The target is a type II toxin-antitoxin system HicB family antitoxin from Alphaproteobacteria.

Target sequence: MIKYRVKLEPDDNDTVLVTAPDFPGVITFGDTREEALHHAVGAFREMIAAKIHNKEPIPAPSKIKKGEPFIVLPLQTEMKVRLYQSMMDKGVRKAELARRMKLHRQEVERILDFHQSTSLNKIESAFAALGQSLQIEVTETV

Starting nanobody, numbered sequentially along the chain: DVQLQASGGGSVQAGGSLRLSCVASQNLSGIKLLGWYRQVPGSQRERVALIAGPLISYAGSVEGRFTISRDNAKNSIYLQMNNLKPEDSAVYYCRAAGRSNYWGQGTQVTVSS

Structure prediction before any mutation:
């Protein structure tokens, strides 16, 4: 699970401003706390996509204190983030990953694209090409 | 660095209108939030109107009377203020925020009874 802490600032009309201390550039709002957090997930995804496009590191989340608000990245977004981080850590560029997977470079572009849904098999194959495997853990909510 | 130049303030009678303008020195493509704030001496700066992508929000005290808009070609944001009231008197600041936070210098709005 990838979690980013956020700051929520309501006003006199209950418009809630959201900022992300760990990720400069993530800022949005909503008409309720829940809507503001929902918009924040989208804002994180857009900023992460920009980091990937620019071949920049994704800011690491800091520890979340008790009671501190946060967002959780959707699972497919998390898997693509972790794939990109592994590629950076191993110095494997998109063209080399495509070569290892016997795919066209366009297919690797789509795997890392947050507007595209990528099959679990293809994500697992991408990690296997990096010498890695995925494990799934199901936890109770609360 | 982005520099913001606010203008359009002035004195009007209650019920009058003003249009505030804010011109940015650079393209705002990296900016995620644009807005207008206002401050009365001795008070905290309060949010008046915000834009974040397709989202627009207004303070309750100005909803239905004020309209925020933007013109990307002119790197500008605007605040149309209609049916002005004495309690709208303040210094109005434009804001552009993303990775960094930029404020205009402010423009005074004074509404007489």
């Amino acid at each position: 699970m990838i979690k980013y802490r956020v700051k929520l600032e309501p006003d006199d009309n209950d418009t809630v401003l959201v900022t992300a201390p760990d990720f400069p550039g993530v800022i949005t709002f909503g008409d309720t706390r829940e809507e503001a957090l929902h918009h924040a997930v989208g804002a994180f995804r857009e900023m992460i996509a920009a980091k990937i496009h620019n071949k920049e590191p994704i800011p690491a989340p800091s520890k979340i204190k008790k009671g501190e608000p946060f967002i959780v990245l959707p699972l497919q977004t998390e898997m693509k983030v972790r794939l990109y981080q592994s590629m950076m850590d191993k110095g494997v560029r998109k063209a080399e990953l495509a070569r290892r997977m016997k795919l066209h470079r366009q297919e690797v572009e789509r795997i890392l694209d947050f507007h595209q849904s990528t099959s679990l098999n293809k994500i697992e194959s991408a990690f296997a090409a990096l010498g890695q495997s995925l494990q799934i853990e199901v936890t109770e909510t609360v | 660095d982005v520099q913001l130049q606010a203008s359009g303030g002035g004195s009007v009678q209650a019920g009058g209108s003003l249009r505030l303008s804010c011109v940015a020195s650079q393209n705002l493509s990296g900016i995620k939030l644009l807005g207008w704030y206002r401050q009365v001496p001795g008070s905290q700066r309060e949010r008046v109107a915000l834009i974040a992508g397709p989202l627009i929000s207004y303070a309750g005290s100005v909803e239905g009377r004020f309209t925020i808009s933007r013109d990307n070609a002119k790197n500008s944001i605007y605040l149309q203020m209609n049916n002005l009231k004495p309690e709208d008197s303040a210094v109005y600041y434009c804001r552009a925020a993303g990775r960094s936070n930029y404020w205009g210098q402010g423009t005074q709005v004074t509404v007489s009874s």

All structures and binding effects here are computed, and only experiments could confirm them.

Design 1. With the starting nanobody as the baseline, what does A97M+G98S do in CDR3?

Prediction: The pair is predicted to be damaging. In the baseline, binder A97 grazes target I27, and binder G98 forms a backbone-to-backbone hydrogen bond with target G25. The mutant has no reliable modelled placement, so neither mutation can be singled out.

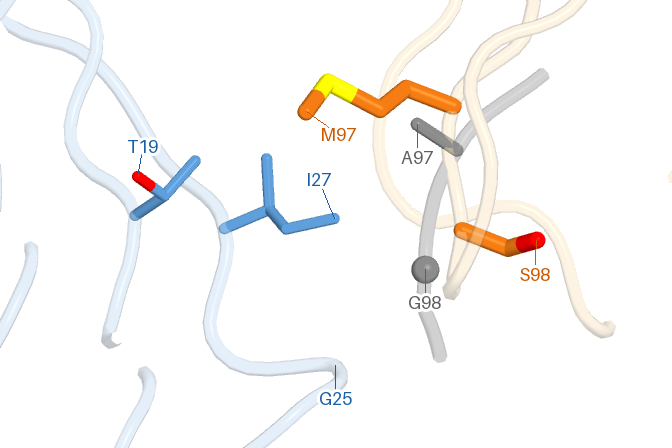
A97M+G98S near target G25 and I27, with old side chains gray, new ones orange and target residues blue. Each close-up shows one of several predicted models, with close polar atoms joined by dashes; the text goes by what most predictions agree on, which may be fewer bonds.

Design 2. How does L28I+A97M+R99L compare?

Prediction: It is predicted to be tolerated, leaving the baseline unchanged. Binder R99 had a salt bridge to target E56 but lay near the like-charged K51. Leucine gives up both and rests against target P24, while binder M97 sits more snugly on target I27. These nonpolar gains may offset lost hydrogen bonds to the target's P10, N13 and G25. Binder position 28, in CDR1, makes no lasting contact either way.

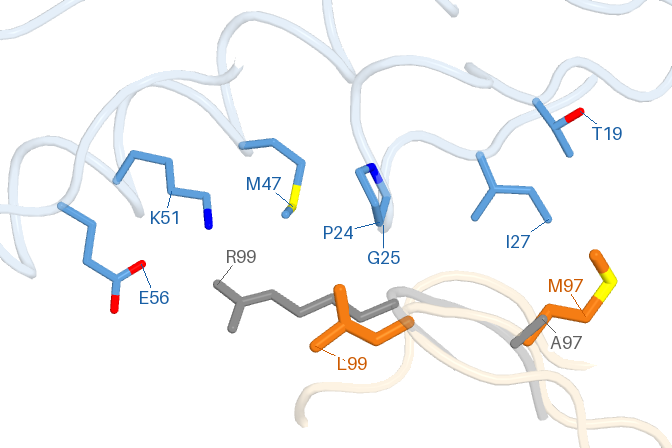
R99L and A97M with target P24, I27, K51 and E56.

Design 3. What follows from G98S+N101D?

Prediction: It underperforms in silico, with no dependable binding arrangement. Binder N101 had no persistent target contact, whereas G98 bonded to target G25. Serine appears in both damaging designs so far, but never alone.

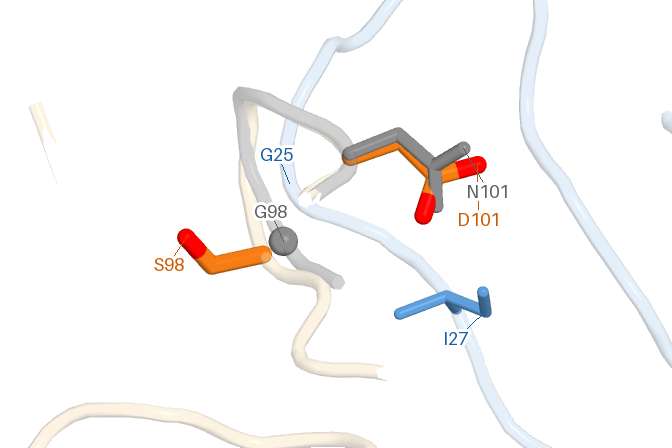
G98S+N101D laid onto the baseline pose near target G25 and I27.

Design 4. How does A52V+Y58P+A97Y fare?

Prediction: Damage is predicted, and the complex becomes uncertain. In CDR2, binder A52 lay against target F29, and the Y58 backbone hydrogen-bonded to target N13. Proline restricts the backbone and lacks an amide hydrogen, which could disturb that bond. Tyrosine also adds considerable bulk where binder A97 brushed target I27.

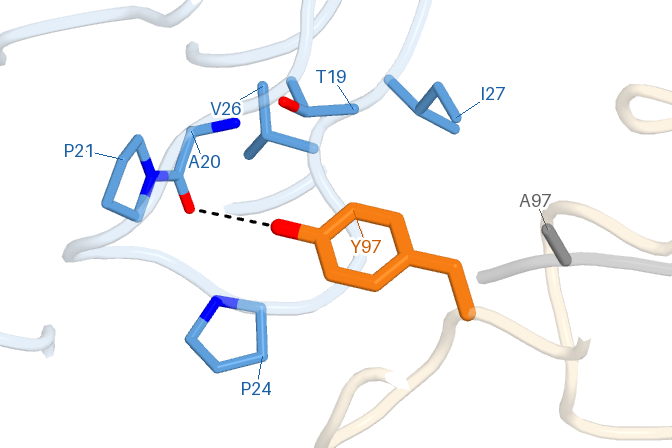
A97Y with target P24, V26 and I27.

Design 5. What about A52W+I56W+G98M?

Prediction: This design underperforms in silico and cannot be placed with confidence. Binder A52 and, more lightly, I56 touched target F29, so two tryptophans may crowd that surface. Methionine simultaneously replaces the glycine bonded to target G25.

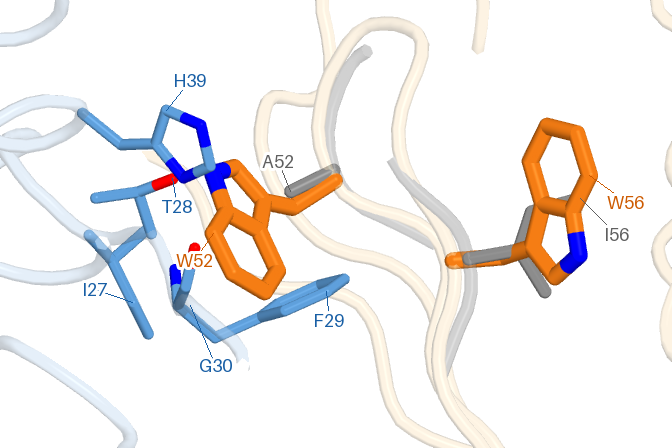
A52W and I56W laid onto the baseline pose around target F29.

Design 6. What is the effect of K32F+L55I+G98W?

Prediction: The combination is predicted to be damaging, with no trustworthy pose. Binder K32, in CDR1, skimmed target E46 and its neighbors, and phenylalanine removes a potentially complementary charge. Isoleucine reshapes binder L55, which leaned on target F29 and H39, while tryptophan may be too large beside target G25.

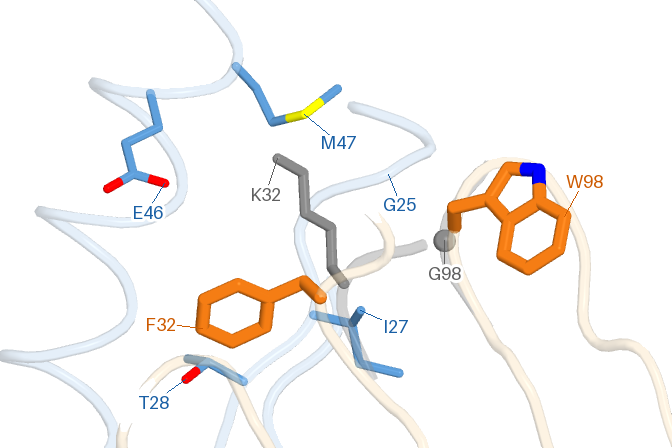
K32F and G98W laid onto the baseline pose near target G25, E46 and M47.

Design 7. Where does A52Y+L55Y+R99D stand?

Prediction: It underperforms the baseline in silico, and its binding mode is unresolved. Both tyrosines enlarge side chains already in contact with target F29. Aspartate might complement target K51, but could repel target E56, the arginine's salt-bridge partner.

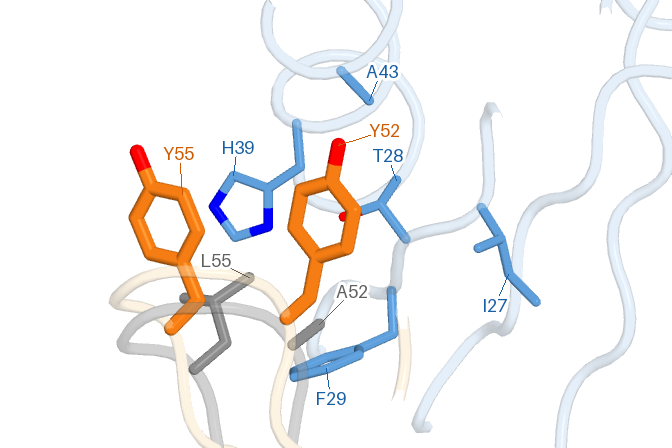
A52Y and L55Y near target F29 and H39.

Design 8. What does A97M+R99L do?

Prediction: The pair is predicted to be tolerated, and the baseline stays. Again binder M97 meets target I27 and binder L99 meets target P24, while the salt bridge and the hydrogen bonds to target P10 and G25 disappear. The similar outcome of design 2 suggests that L28I matters little.

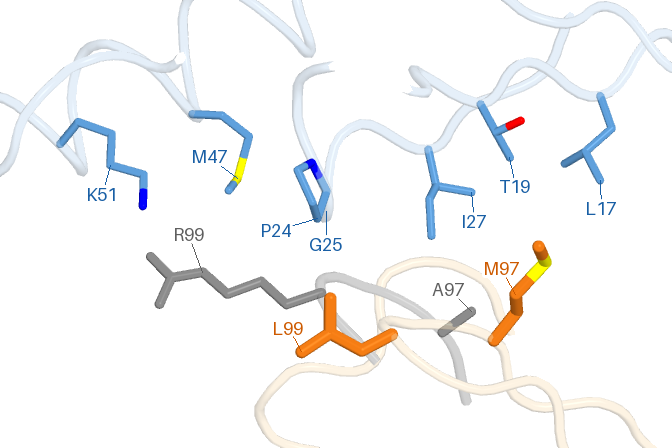
R99L and A97M with target P24, G25 and I27.

Design 9. How does L55Q+A59T+R95E perform?

Prediction: It underperforms in silico, yielding no credible complex. Polar glutamine may suit target F29 and H39 less well than leucine did. Binder A59 only brushed target D12 and N13, and binder R95 only brushed target L17 and I27, so the contacts say little about those mutations.

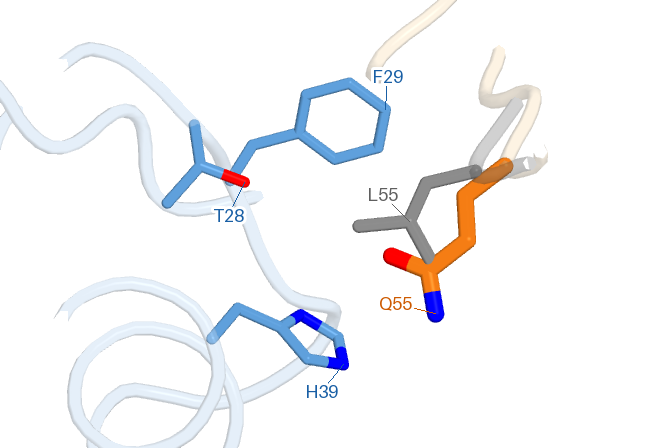
L55Q laid onto the baseline pose beside target F29 and H39.

Design 10. What happens with L50W+L55I+A59G?

Prediction: These mutations are predicted to be damaging together, leaving the pose in doubt. Binder L50 and L55 both rested on target F29, and extra bulk or different branching could spoil that fit. Glycine removes only a methyl group near target D12 and N13.

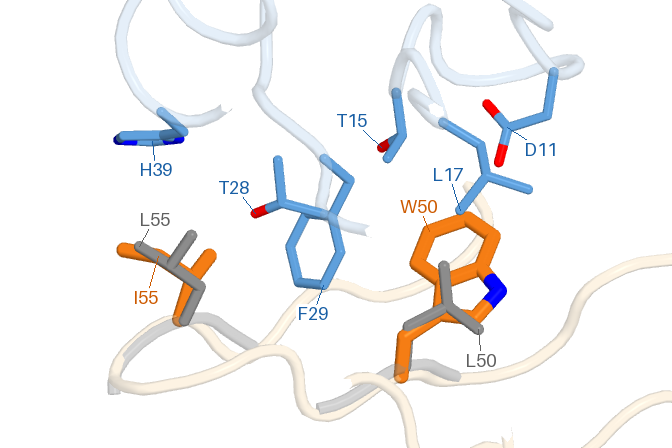
L55I and L50W laid onto the baseline pose around target F29.

Design 11. What does L50A+S57D+R99K bring?

Prediction: The design underperforms in silico, without a reliable docking position. Alanine shortens binder L50, probably reducing contact with target F29. Binder S57 touched that ring and hydrogen-bonded to target T15, a setting that may disfavor a charged aspartate. Lysine keeps binder position 99 positive.

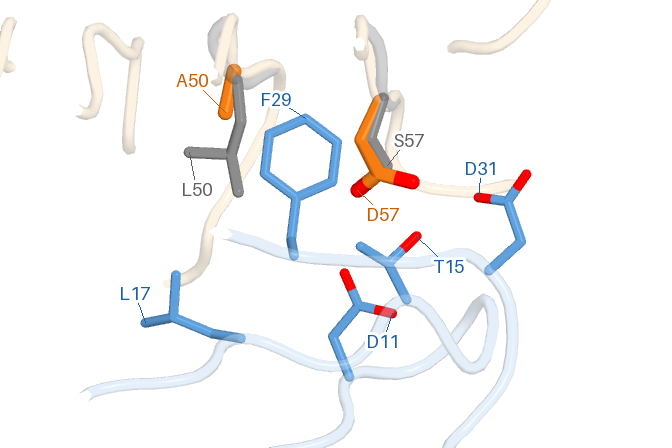
S57D and L50A laid onto the baseline pose near target T15 and F29.

Design 12. How does L33P+I51V+L55A compare?

Prediction: It is predicted to be damaging, and no convincing placement emerges. Binder L33 lay against target I27, I51 grazed target F29, and L55 met target F29 and H39. Each replacement is smaller, plausibly stripping away nonpolar contact, and proline may also distort the backbone.

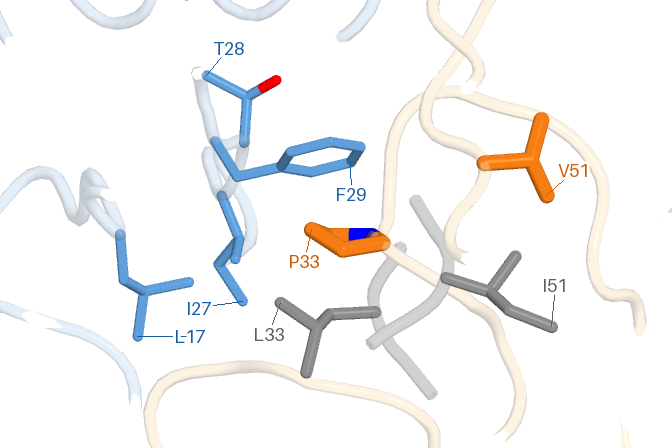
L33P and I51V near target I27 and F29.

Design 13. What comes of L33F+A59G+R99F?

Prediction: It outperforms in silico and becomes the baseline. Binder F33 keeps leucine's contact with target I27 and also reaches L17. Binder F99 exchanges the salt bridge and the like-charge pairing for contact with target M47 and K51 on a helix. Binder G59, like alanine, only skims the target's D12–N13 loop. Elsewhere, binder R47 gains contact with target L17, and binder A52 with target T28. Broader nonpolar coverage is a likely explanation, though no mutation is tested alone.

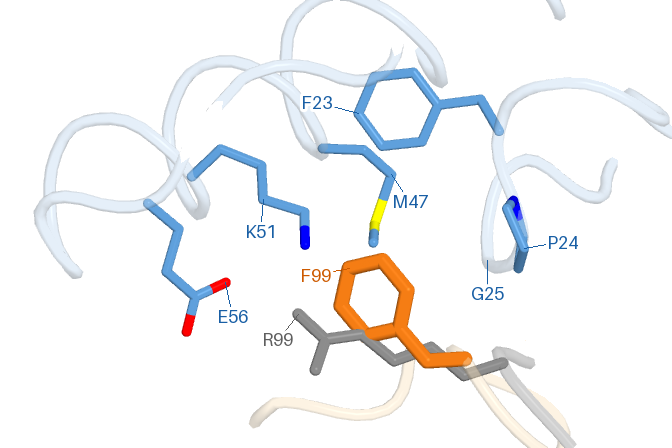
R99F with target M47, K51 and E56.

Design 14. What does L50M+I51M+G59N do to this baseline?

Prediction: It underperforms in silico. The methionines touch target F29 much as their predecessors did, and binder N59 presses closer to target N13. However, the binder's framework loses hydrogen bonds from R47 to target E9 and from E63 to target N13, and binder E46 approaches the like-charged target D12. These changes may outweigh a new salt bridge between binder R47 and target D11.

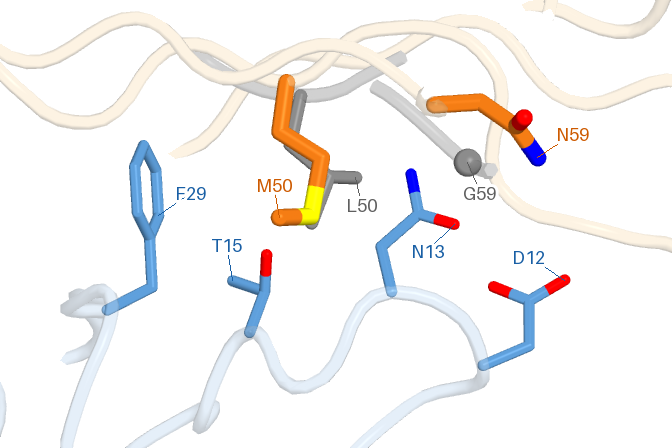
L50M and G59N with target D12, N13 and F29.

Design 15. How does F33Q+A97L+F99Q fare?

Prediction: It is predicted to be severely damaging, with no dependable pose. Glutamines replace the rings that covered the target's L17 and I27 and its M47 and K51, probably matching these surfaces poorly. The effect of leucine, where binder A97 brushed target I27, cannot be separated out.

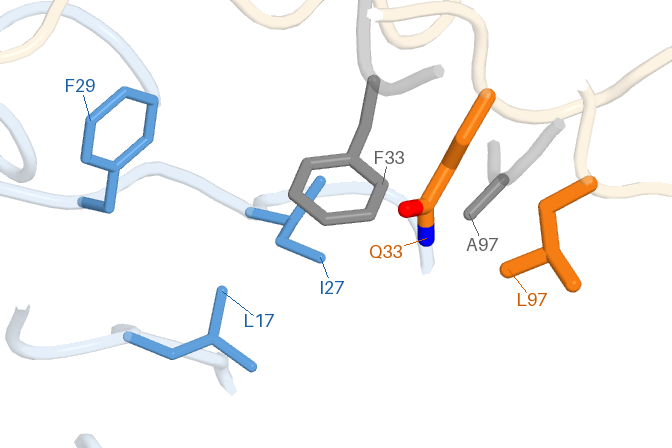
F33Q and A97L near target L17, I27 and F29.

Design 16. What is the result of A97V+G98S?

Prediction: The pair is predicted to be strongly advantageous and becomes the baseline. Binder V97 nestles against target G25 and I27, where alanine merely grazed I27. Binder S98 loses glycine's backbone bond to target G25 and touches G25 and M47 lightly. That bond is therefore dispensable here, and serine's effect seems to depend on its surroundings. Valine's compact fit may help, but the two mutations share the credit.

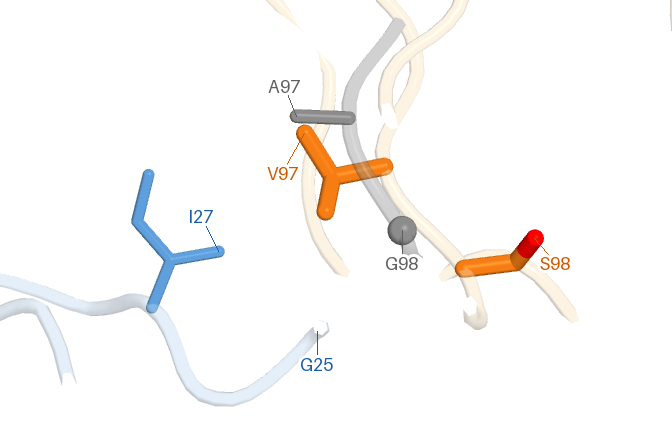
A97V+G98S with target G25 and I27.

Design 16 is the best overall, carrying L33F+A59G+A97V+G98S+R99F. It far outperforms the starting nanobody in silico, with a moderately confident predicted interface.

Final sequence: DVQLQASGGGSVQAGGSLRLSCVASQNLSGIKFLGWYRQVPGSQRERVALIAGPLISYGGSVEGRFTISRDNAKNSIYLQMNNLKPEDSAVYYCRAVSFSNYWGQGTQVTVSS

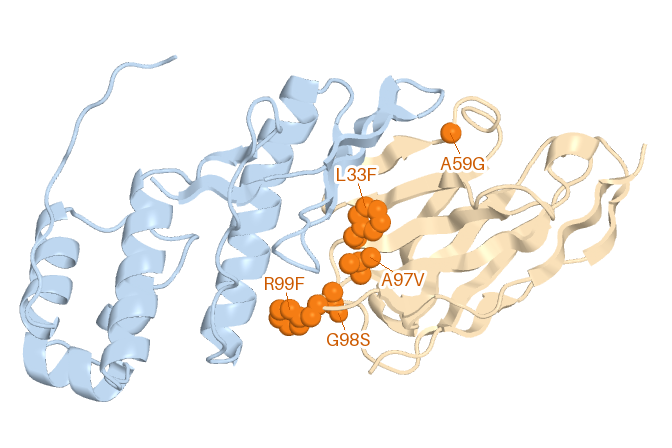
The final complex, with the target pale blue, the binder pale orange and the mutated side chains as orange spheres.

The predictions favor nonpolar coverage of the target's L17, I27 and F29 strands and its M47, A50 and K51 helix face. The best design supplies aromatic rings at binder positions 33 and 99 and a compact hydrophobic valine at 97, beside serine at 98. Around target F29, the predictions favor keeping binder L50, A52, L55 and S57. They also favor preserving the polar rim, where binder R47 bonds to the backbone of target E9 and P10, S57 to T15, the Y58 backbone and E63 to N13, and the G60 backbone to D12.

The changes to avoid, inferred from combined mutations, are bulky aromatics or shortened leucines in CDR2 around target F29, prolines at binder positions 33 and 58, and polar replacements for the binder's F33, L55 and F99.